Reshaping a minibinder for ribosomal protein uS10

The target is small ribosomal subunit protein uS10.

Target sequence: MAKLEIKIKAFEANLVDDAAKKVILLAKAEKADVSGPIPLPTRREIVTILRSVHVNKKSREQFESRTHKRLIVLSNVSKTLVDKAKRLELPAGVQITIKSVE

Starting binder sequence: SEEEELEEELEEDEELEENYDEEEAGGMSLEEVRAFARMFLRQVLHFYRGLSRRRKLREVREMAERFLDDMTEAAKRVFRLEVKRVLRAQ

Predicted structure:
Amino acid sequence: MAKLEIKIKAFEANLVDDAAKKVILLAKAEKADVSGPIPLPTRREIVTILRSVHVNKKSREQFESRTHKRLIVLSNVSKTLVDKAKRLELPAGVQITIKSVE
Amino acid sequence: SEEEELEEELEEDEELEENYDEEEAGGMSLEEVRAFARMFLRQVLHFYRGLSRRRKLREVREMAERFLDDMTEAAKRVFRLEVKRVLRAQ
């Protein structure tokens, strides 16, 4: 039986976690074996902006941009599960990648 | 023997941690990488039940290469070393 490796990305942790729950519920309904969601390492993007001299002090303001990633691995996967996973409706801002592996 | 090869590889690889540079590793501390490696194994090891330690090591490494592209090579080396340690202890 092939395995599915499902990677979910979003800029909001709650979005990625909610999407992961939907995938897991679908997989369990189709009687697949589920591992995950595995939180994957992410790159923290920090943008430093120097403040205007109008404030008459030198200060920094840092903005963090972080992409949250989860990995879900499914085994004992039916064709029906693959089709349903590809058609799964997810909110804007959530990206899902599905790969079949042996 | 397979266990002797794994022990020799562990000894050779432990020097990598002596020169571990957190900045080179993208801001991940040594312990953060080790903790991640242990958690990752806990989630996936059951897929490889029944395989030899060498085969388990290979399979976990191949999976990691598909999904850990945000880790630097310095961090990945520590990840692979910690995987070897956990598999040896089993």
């Amino acid at each position: 039986m092939a395995k599915l490796e499902i990677k979910i990305k979003a800029f909001e942790a709650n979005l990625v976690d909610d999407a992961a729950k939907k995938v897991i519920l679908l997989a369990k309904a189709e009687k697949a074996d589920v591992s995950g969601p595995i939180p994957l390492p992410t790159r923290r993007e920090i943008v430093t902006i120097l403040r205007s001299v109008h404030v008459n002090k030198k200060s920094r303001e840092q903005f963090e941009s972080r992409t949250h990633k989860r990995l879900i691995v499914l085994s004992n996967v039916s064709k029906t599960l693959v089709d349903k996973a590809k058609r799964l409706e997810l909110p804007a801002g959530v990206q899902i990648t599905i790969k079949s592996v042996e | 023997s397979e266990e002797e090869e794994l022990e020799e590889e562990l000894e050779e690889d432990e020097e990598l941690e002596e020169n571990y540079d957190e900045e080179e590793a993208g801001g991940m501390s040594l312990e953060e990488v080790r903790a991640f490696a242990r958690m990752f194994l806990r989630q996936v090891l059951h897929f490889y039940r029944g395989l030899s330690r060498r085969r388990k090591l290979r399979e976990v490494r191949e999976m990691a290469e598909r999904f850990l592209d945000d880790m630097t090579e310095a961090a990945k080396r520590v990840f692979r070393l910690e995987v070897k340690r956990v598999l040896r202890a089993q």

Every structure and binding verdict here is a prediction from a modeled interface, not a measurement.

The first variant combines the binder replacements M39G, F40Q and F67L. Originally, Met39 and Phe40 rest on target Ile38, Met39 also meets target Pro39, and Phe67 covers target Glu5, Lys7 and Leu71. Is this a downgrade from the starting design, our initial reference?

Result: Yes, a large predicted downgrade, with no reliable bound arrangement. Losing so much nonpolar surface probably hurts, and glycine may loosen the binder's second helix.

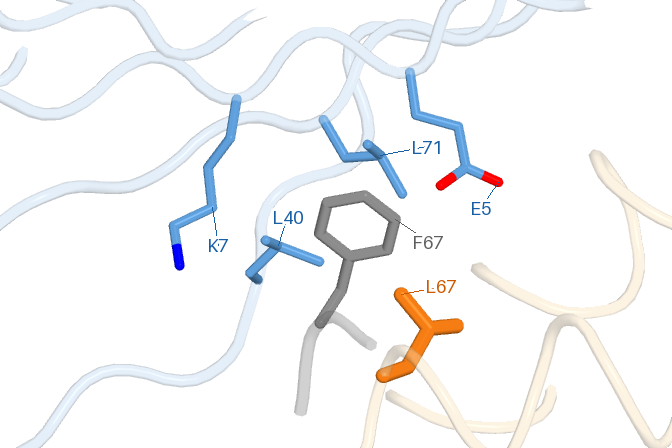
F67L overlaid on the reference pose near target Glu5, Lys7 and Leu71, with the old side chain gray, the new one orange and target residues blue. Dashes in these pictures mark polar contacts in a single prediction; the text goes by what most predictions agree on, which may be fewer bonds.

Binder Gln43 hydrogen-bonds with target Ser35 and Gly36 and leans on target Ile38, which binder Val44 only grazes. Should Q43S with V44L be a priority to make?

Result: No, predicted binding falls sharply. The binder's placement becomes uncertain. Serine may be too short to stand in for glutamine, though the two replacements cannot be judged separately.

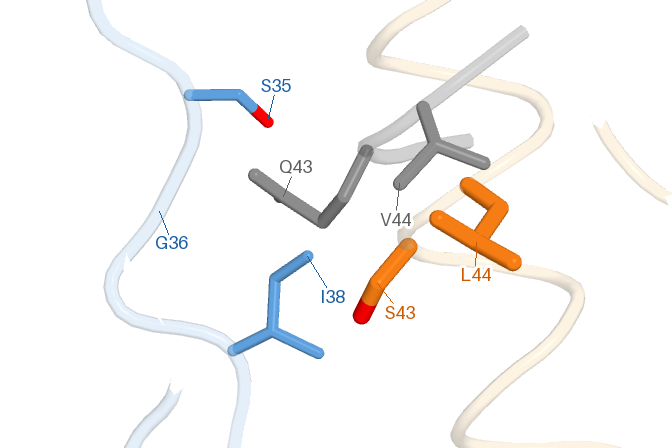
Q43S and V44L beside target Ser35, Gly36 and Ile38.

Binder Phe36 lies against target Leu40 and Pro41, binder Leu68 shares that proline, and binder Met63 brushes target Glu5 and Val73. If the budget covers only improvements, does F36Y with M63R and L68V qualify?

Result: It doesn't; modeled binding drops steeply. No convincing complex emerges. An added hydroxyl and a new charge could both be costly to bury, while valine has less reach than leucine.

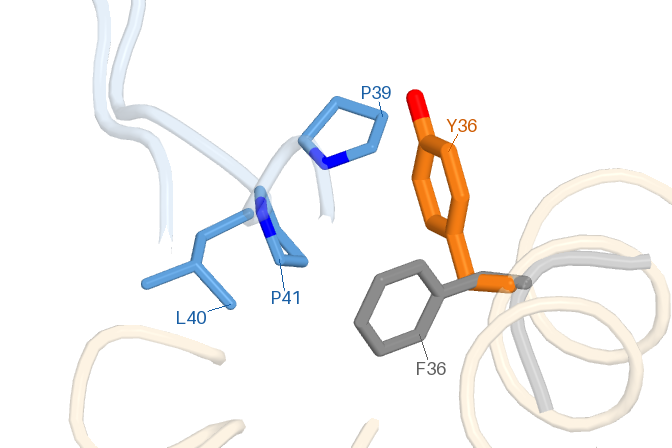
F36Y overlaid on the reference pose near target Pro39, Leu40 and Pro41.

Binder Phe67 spans target Glu5, Lys7 and Leu71, while binder Met71 sits against Pro41 in a target loop. Does F67K with M71L strengthen or weaken the complex?

Result: It greatly weakens the predicted complex, leaving the new contacts unclear. Lysine plausibly suffers from lacking a flat ring and from bringing positive charge toward target Lys7.

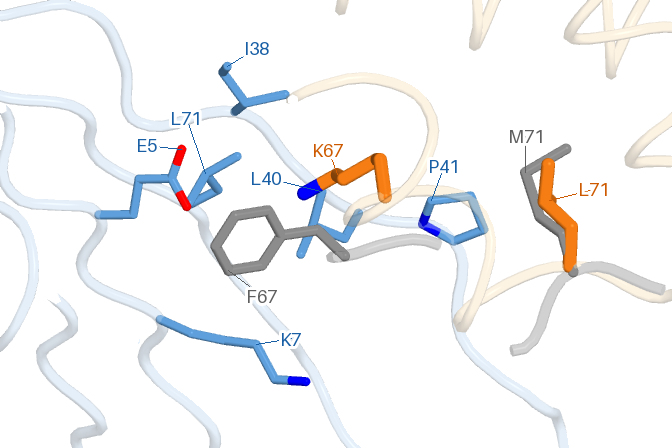
F67K and M71L overlaid on the reference pose near target Glu5, Lys7, Pro41 and Leu71.

Next come F36I, F67H and D70Y. They alter the binder's ring on target Leu40 and Pro41, its ring over target Glu5, Lys7 and Leu71, and a salt bridge to target Lys69. Before this variant goes on the order sheet, does it hurt binding?

Result: No, it is predicted to be essentially neutral, and the reference stays. Binder Ile36 keeps target Pro41, though binder Met71 loses it. Binder His67 retains the old ring's contacts and hydrogen-bonds to target Glu5 and Lys7. Binder Tyr70 lies along target Pro41, Arg43 and Lys69, hydrogen-bonding to the proline backbone and the lysine. These gains may offset the lost salt bridge.

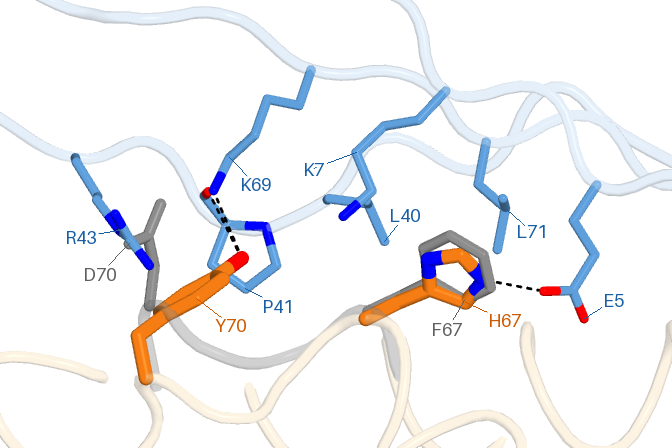
F67H and D70Y among target Glu5, Lys7, Pro41, Arg43 and Lys69.

In the binder's third helix, Met63 scarcely reaches target Glu5 and Val73, and Phe67 covers target Glu5, Lys7 and Leu71. Does M63I with F67W leave binding better or worse?

Result: Better in the prediction, so this variant becomes the reference. Binder Ile63 settles against target Glu5 and Leu71. Binder Trp67 keeps the phenylalanine's partners, extends to target Thr97 and Lys99, and hydrogen-bonds to target Glu5. A broad ring with an NH donor seems suited to these partly polar strands, although isoleucine may share the credit.

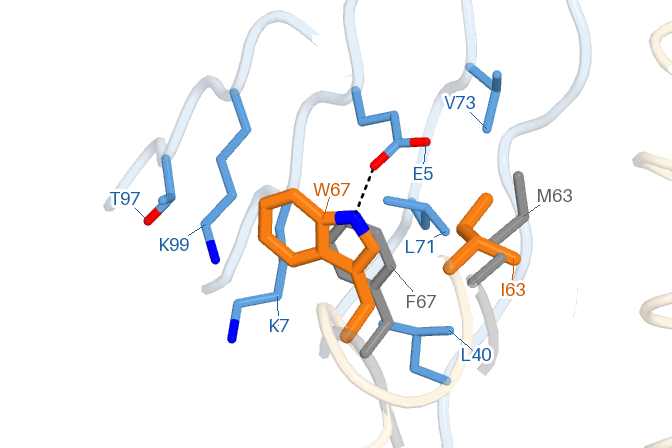
M63I and F67W against target Glu5, Lys7, Leu71, Thr97 and Lys99.

Binder Asp21, in a loop, and Glu65, in the third helix, have no lasting contact with the target. Should D21N with E65D be considered a downgrade?

Result: No, a predicted upgrade, and both replacements join the reference. Neither new residue engages the target steadily, so the contacts do not explain the gain.

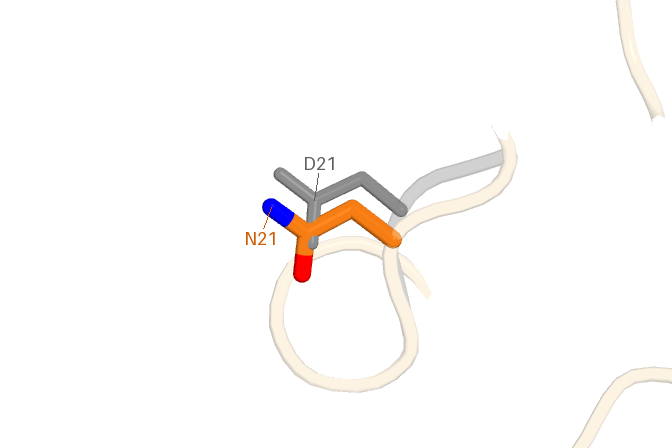
D21N, with no target residue near enough to draw.

Binder Tyr48 hydrogen-bonds to target Lys3, and binder Met71 rests on target Pro41. Does Y48I with M71Q deserve priority?

Result: No, expected binding falls a long way, and the model finds no dependable fit. Isoleucine cannot supply tyrosine's side-chain hydrogen bond, and glutamine may match the proline less well than methionine does.

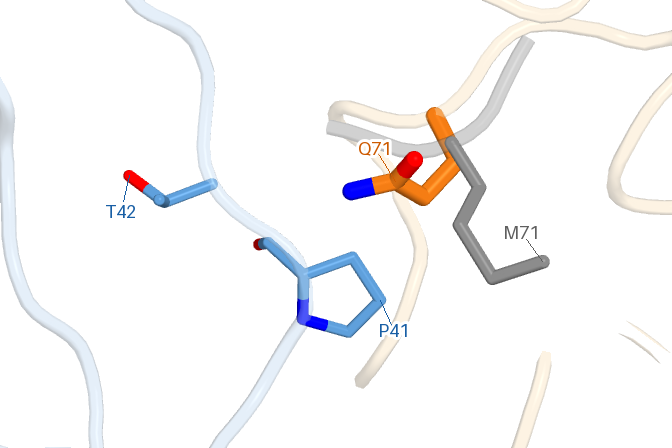
M71Q overlaid on the reference pose beside target Pro41 and Thr42.

Binder Phe47 touches target Lys3, Ser35, Val73 and Ser75. In a binder loop, Asp70 meets target Thr42 and pairs with target Lys69, while Met71 covers target Pro41. Does F47P with D70L and M71F earn a place in an improvements-only budget?

Result: It doesn't; computed binding is much poorer. Binder Pro47 keeps only target Ser35 and Ser75, binder Leu70 touches target Thr42 and Arg43 without the salt bridge, and binder Phe71 stays on target Pro41. Other losses include binder Gln43's hydrogen bond to target Gly36. Proline may distort the second helix, compounding the lost charge pair.

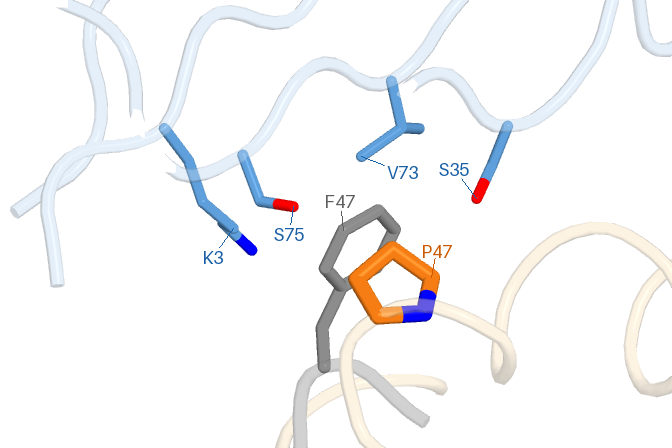
F47P near target Lys3, Ser35, Val73 and Ser75.

Binder Arg66 forms a salt bridge with target Glu5 and lies against target Val101, while binder Asp70 pairs with target Lys69. Does R66A with D70E tighten or loosen the complex?

Result: It loosens the modeled complex severely, and no trustworthy placement remains. Alanine cannot make arginine's salt bridge, and the longer glutamate may hold its charge in a less useful spot.

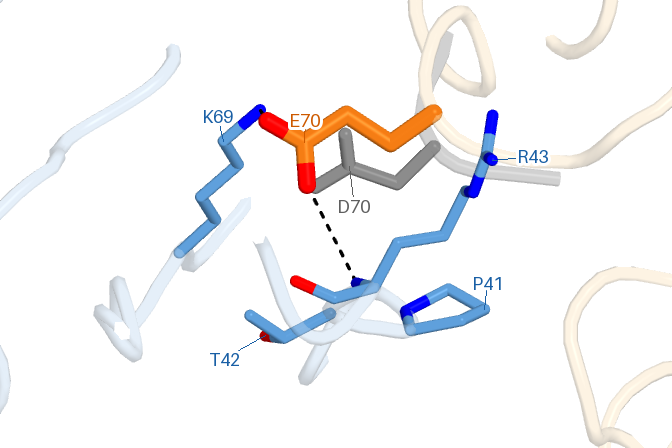
D70E beside target Pro41, Thr42, Arg43 and Lys69.

Binder Phe36 sits on target Leu40 and Pro41, and binder Trp67 stretches across the target strands, hydrogen-bonding to Glu5 there. Before we order F36W with W67D, does the pair harm binding?

Result: Yes, predicted binding suffers badly. The bound geometry is unresolved, but aspartate would remove the broad ring and put negative charge near target Glu5. Tryptophan at binder position 36 might also crowd the target loop.

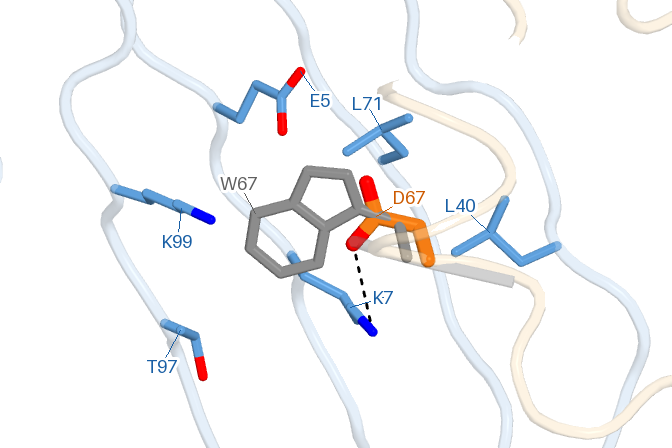
W67D near target Glu5, Lys7, Leu71, Thr97 and Lys99.

Binder Val44 skims target Ile38 and Val73. Binder Arg66 pairs with target Glu5, and binder Asp69 with target Lys7 and Lys69. Is binding better or worse with V44I, R66Y and D69E?

Result: Far worse, the model predicts. Binder Ile44 still makes only glancing contact, and binder Glu69 preserves the lysine pairings. Binder Tyr66 leans on target Lys99, giving up target Glu5 and Val101. That lost salt bridge is the likeliest cause, though it is not tested alone.

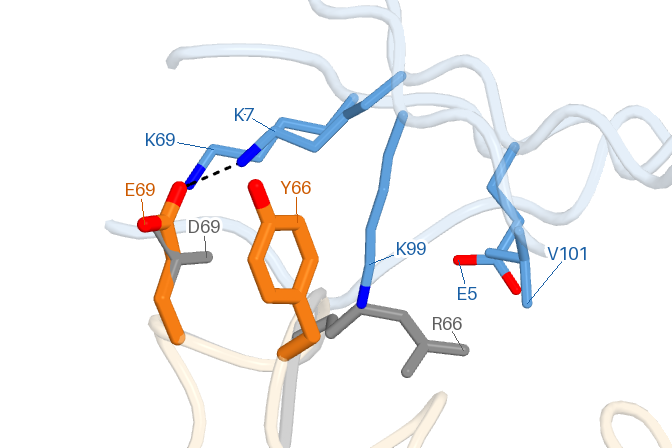
R66Y and D69E among target Glu5, Lys7, Lys69, Lys99 and Val101.

W67Y, D69I and D70T replace the binder's ring at target Glu5 and the acids facing target Lys7 and Lys69. Do they amount to a downgrade from the reference?

Result: Yes, a major predicted downgrade, without a credible docked structure. Removing both acids probably leaves the target lysines short of partners, and tyrosine, though aromatic, may not reproduce tryptophan's fit.

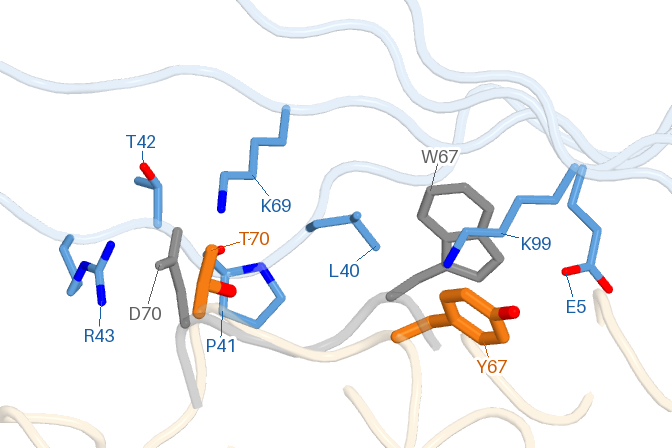
W67Y and D70T overlaid on the reference pose near target Glu5, Thr42, Lys69 and Lys99.

Binder Met39 covers target Ile38 and Pro39, and binder Phe47 meets target Lys3, Ser35, Val73 and Ser75. Should M39T with F47Y move up the queue?

Result: No, move it down; expected binding falls heavily. Binder Thr39 has no stable hold on the target, and binder Tyr47 retains only target Ser35. Binder Met28 also leaves target Pro41, and binder Arg66 ends up near the like-charged target Lys3. The more polar side chains may shift the binder off its nonpolar footing.

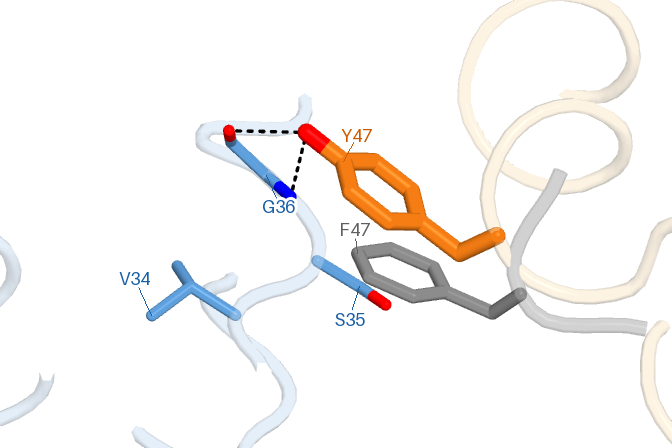
F47Y near target Val34, Ser35 and Gly36, with the reference binder overlaid on the new pose.

Binder Tyr48 hydrogen-bonds to target Lys3, and binder Asp69 bridges to target Lys7 and Lys69. With funds only for gains, does Y48E with D69Y qualify?

Result: It doesn't; predicted binding is about flat, so the reference stands. Binder Glu48 makes a salt bridge with target Lys3, while binder Tyr69 hydrogen-bonds to target Lys7. Charge pairing gained in one place may balance that lost in another.

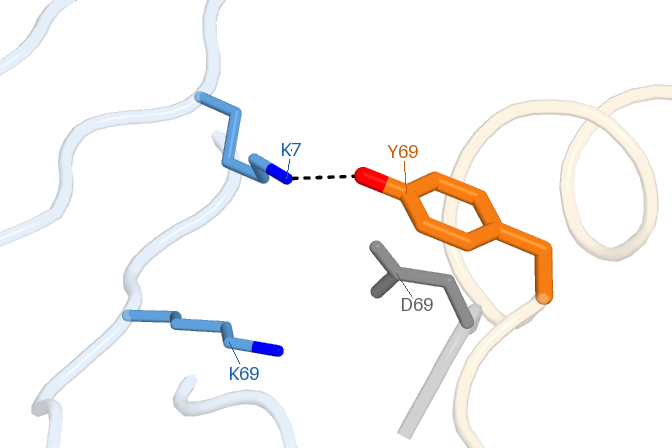
D69Y beside target Lys7 and Lys69.

Binder Val44 hardly reaches target Ile38 and Val73, binder Phe47 contacts target Lys3, Ser35, Val73 and Ser75, and binder Arg55 has no regular target partner. Do V44L, F47L and R55E strengthen or weaken the complex?

Result: They strengthen the predicted complex and enter the reference. Binder Leu44 now sits against target Ile38 and Val73, while binder Leu47 keeps only the valine. Binder Gln43 and Tyr48 lose their hydrogen bonds to target Ser35 and Lys3. Better nonpolar fit may outweigh those losses, though the charge reversal could contribute. V44L fares poorly alongside Q43S, so the accompanying replacements appear to matter.

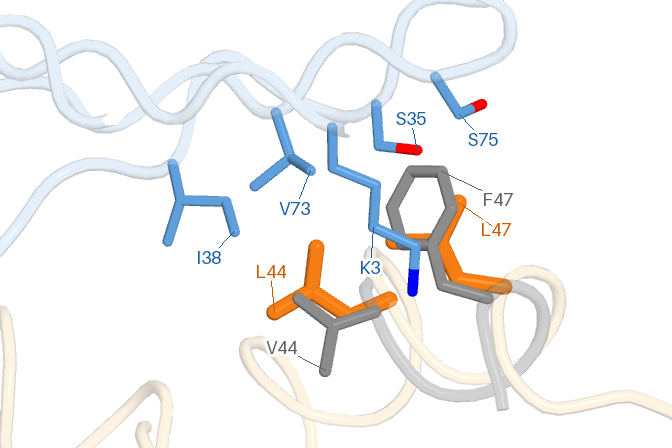
V44L and F47L near target Lys3, Ser35, Ile38, Val73 and Ser75.

Binder Arg66 pairs with target Glu5, and binder Asp69 now just brushes target Lys7. Binder Asp70 touches target Thr42, makes a backbone hydrogen bond to target Arg43 and pairs with target Lys69. Before R66A, D69K and D70N go on order, do they hurt binding?

Result: Yes, computed binding suffers greatly, and the binder has no clear resting place. The likely problem is that the salt bridges disappear while a new positive charge faces the target's lysines.

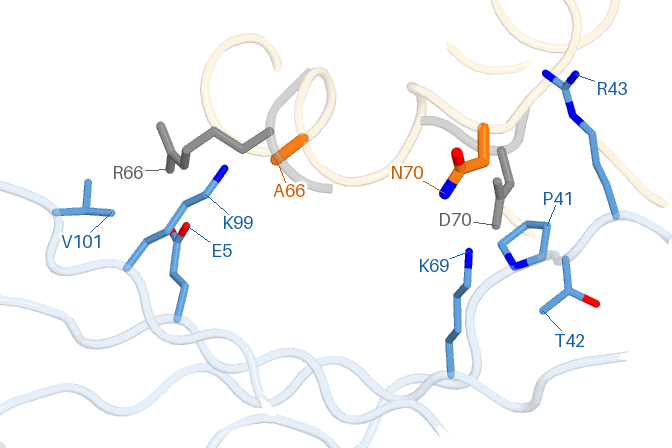
R66A and D70N overlaid on the reference pose near target Glu5, Arg43, Lys69 and Val101.

The best design overall carries D21N, V44L, F47L, R55E, M63I, E65D and F67W. It is predicted to bind far better than the start, with a confidently modeled interface.

Final binder sequence: SEEEELEEELEEDEELEENYNEEEAGGMSLEEVRAFARMFLRQLLHLYRGLSRREKLREVREIADRWLDDMTEAAKRVFRLEVKRVLRAQ

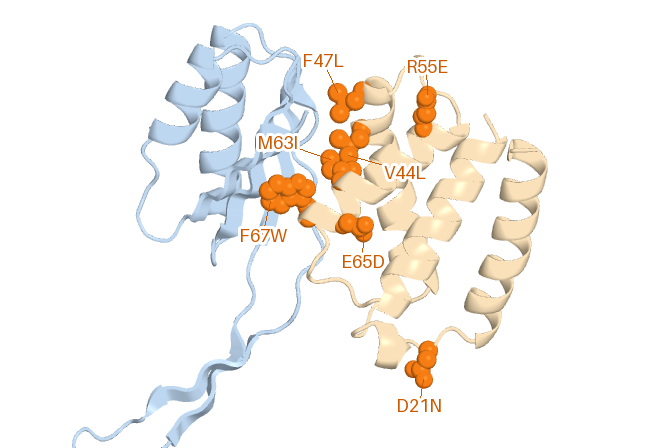
The whole final complex, with the target pale blue, the binder pale orange and side chains that differ from the start as orange spheres.

The predictions favor a binder that covers the target's Ile38 to Pro41 stretch and nearby Val73 with nonpolar side chains. Binder Met28, Phe36, Met39, Phe40 and Met71 do this, joined by leucines at 44 and 47. Binder Gln43 also leans on target Ile38, and binder His46 hydrogen-bonds to target Ser35.

Around target Glu5, they favor isoleucine at binder position 63, arginine at 66 for its salt bridge, and tryptophan at 67 for breadth and a hydrogen bond. Aspartate at binder position 70 suits target Lys69, although tyrosine at either 69 or 70 is tolerated in some combinations.

Because every variant bundles replacements, the cautions are inferences. The predictions argue against losing binder Arg66 or Met71, putting a charge at 67, removing both acids at 69 and 70, shortening 39 or 43, enlarging the ring at 36, and placing proline or tyrosine at 47.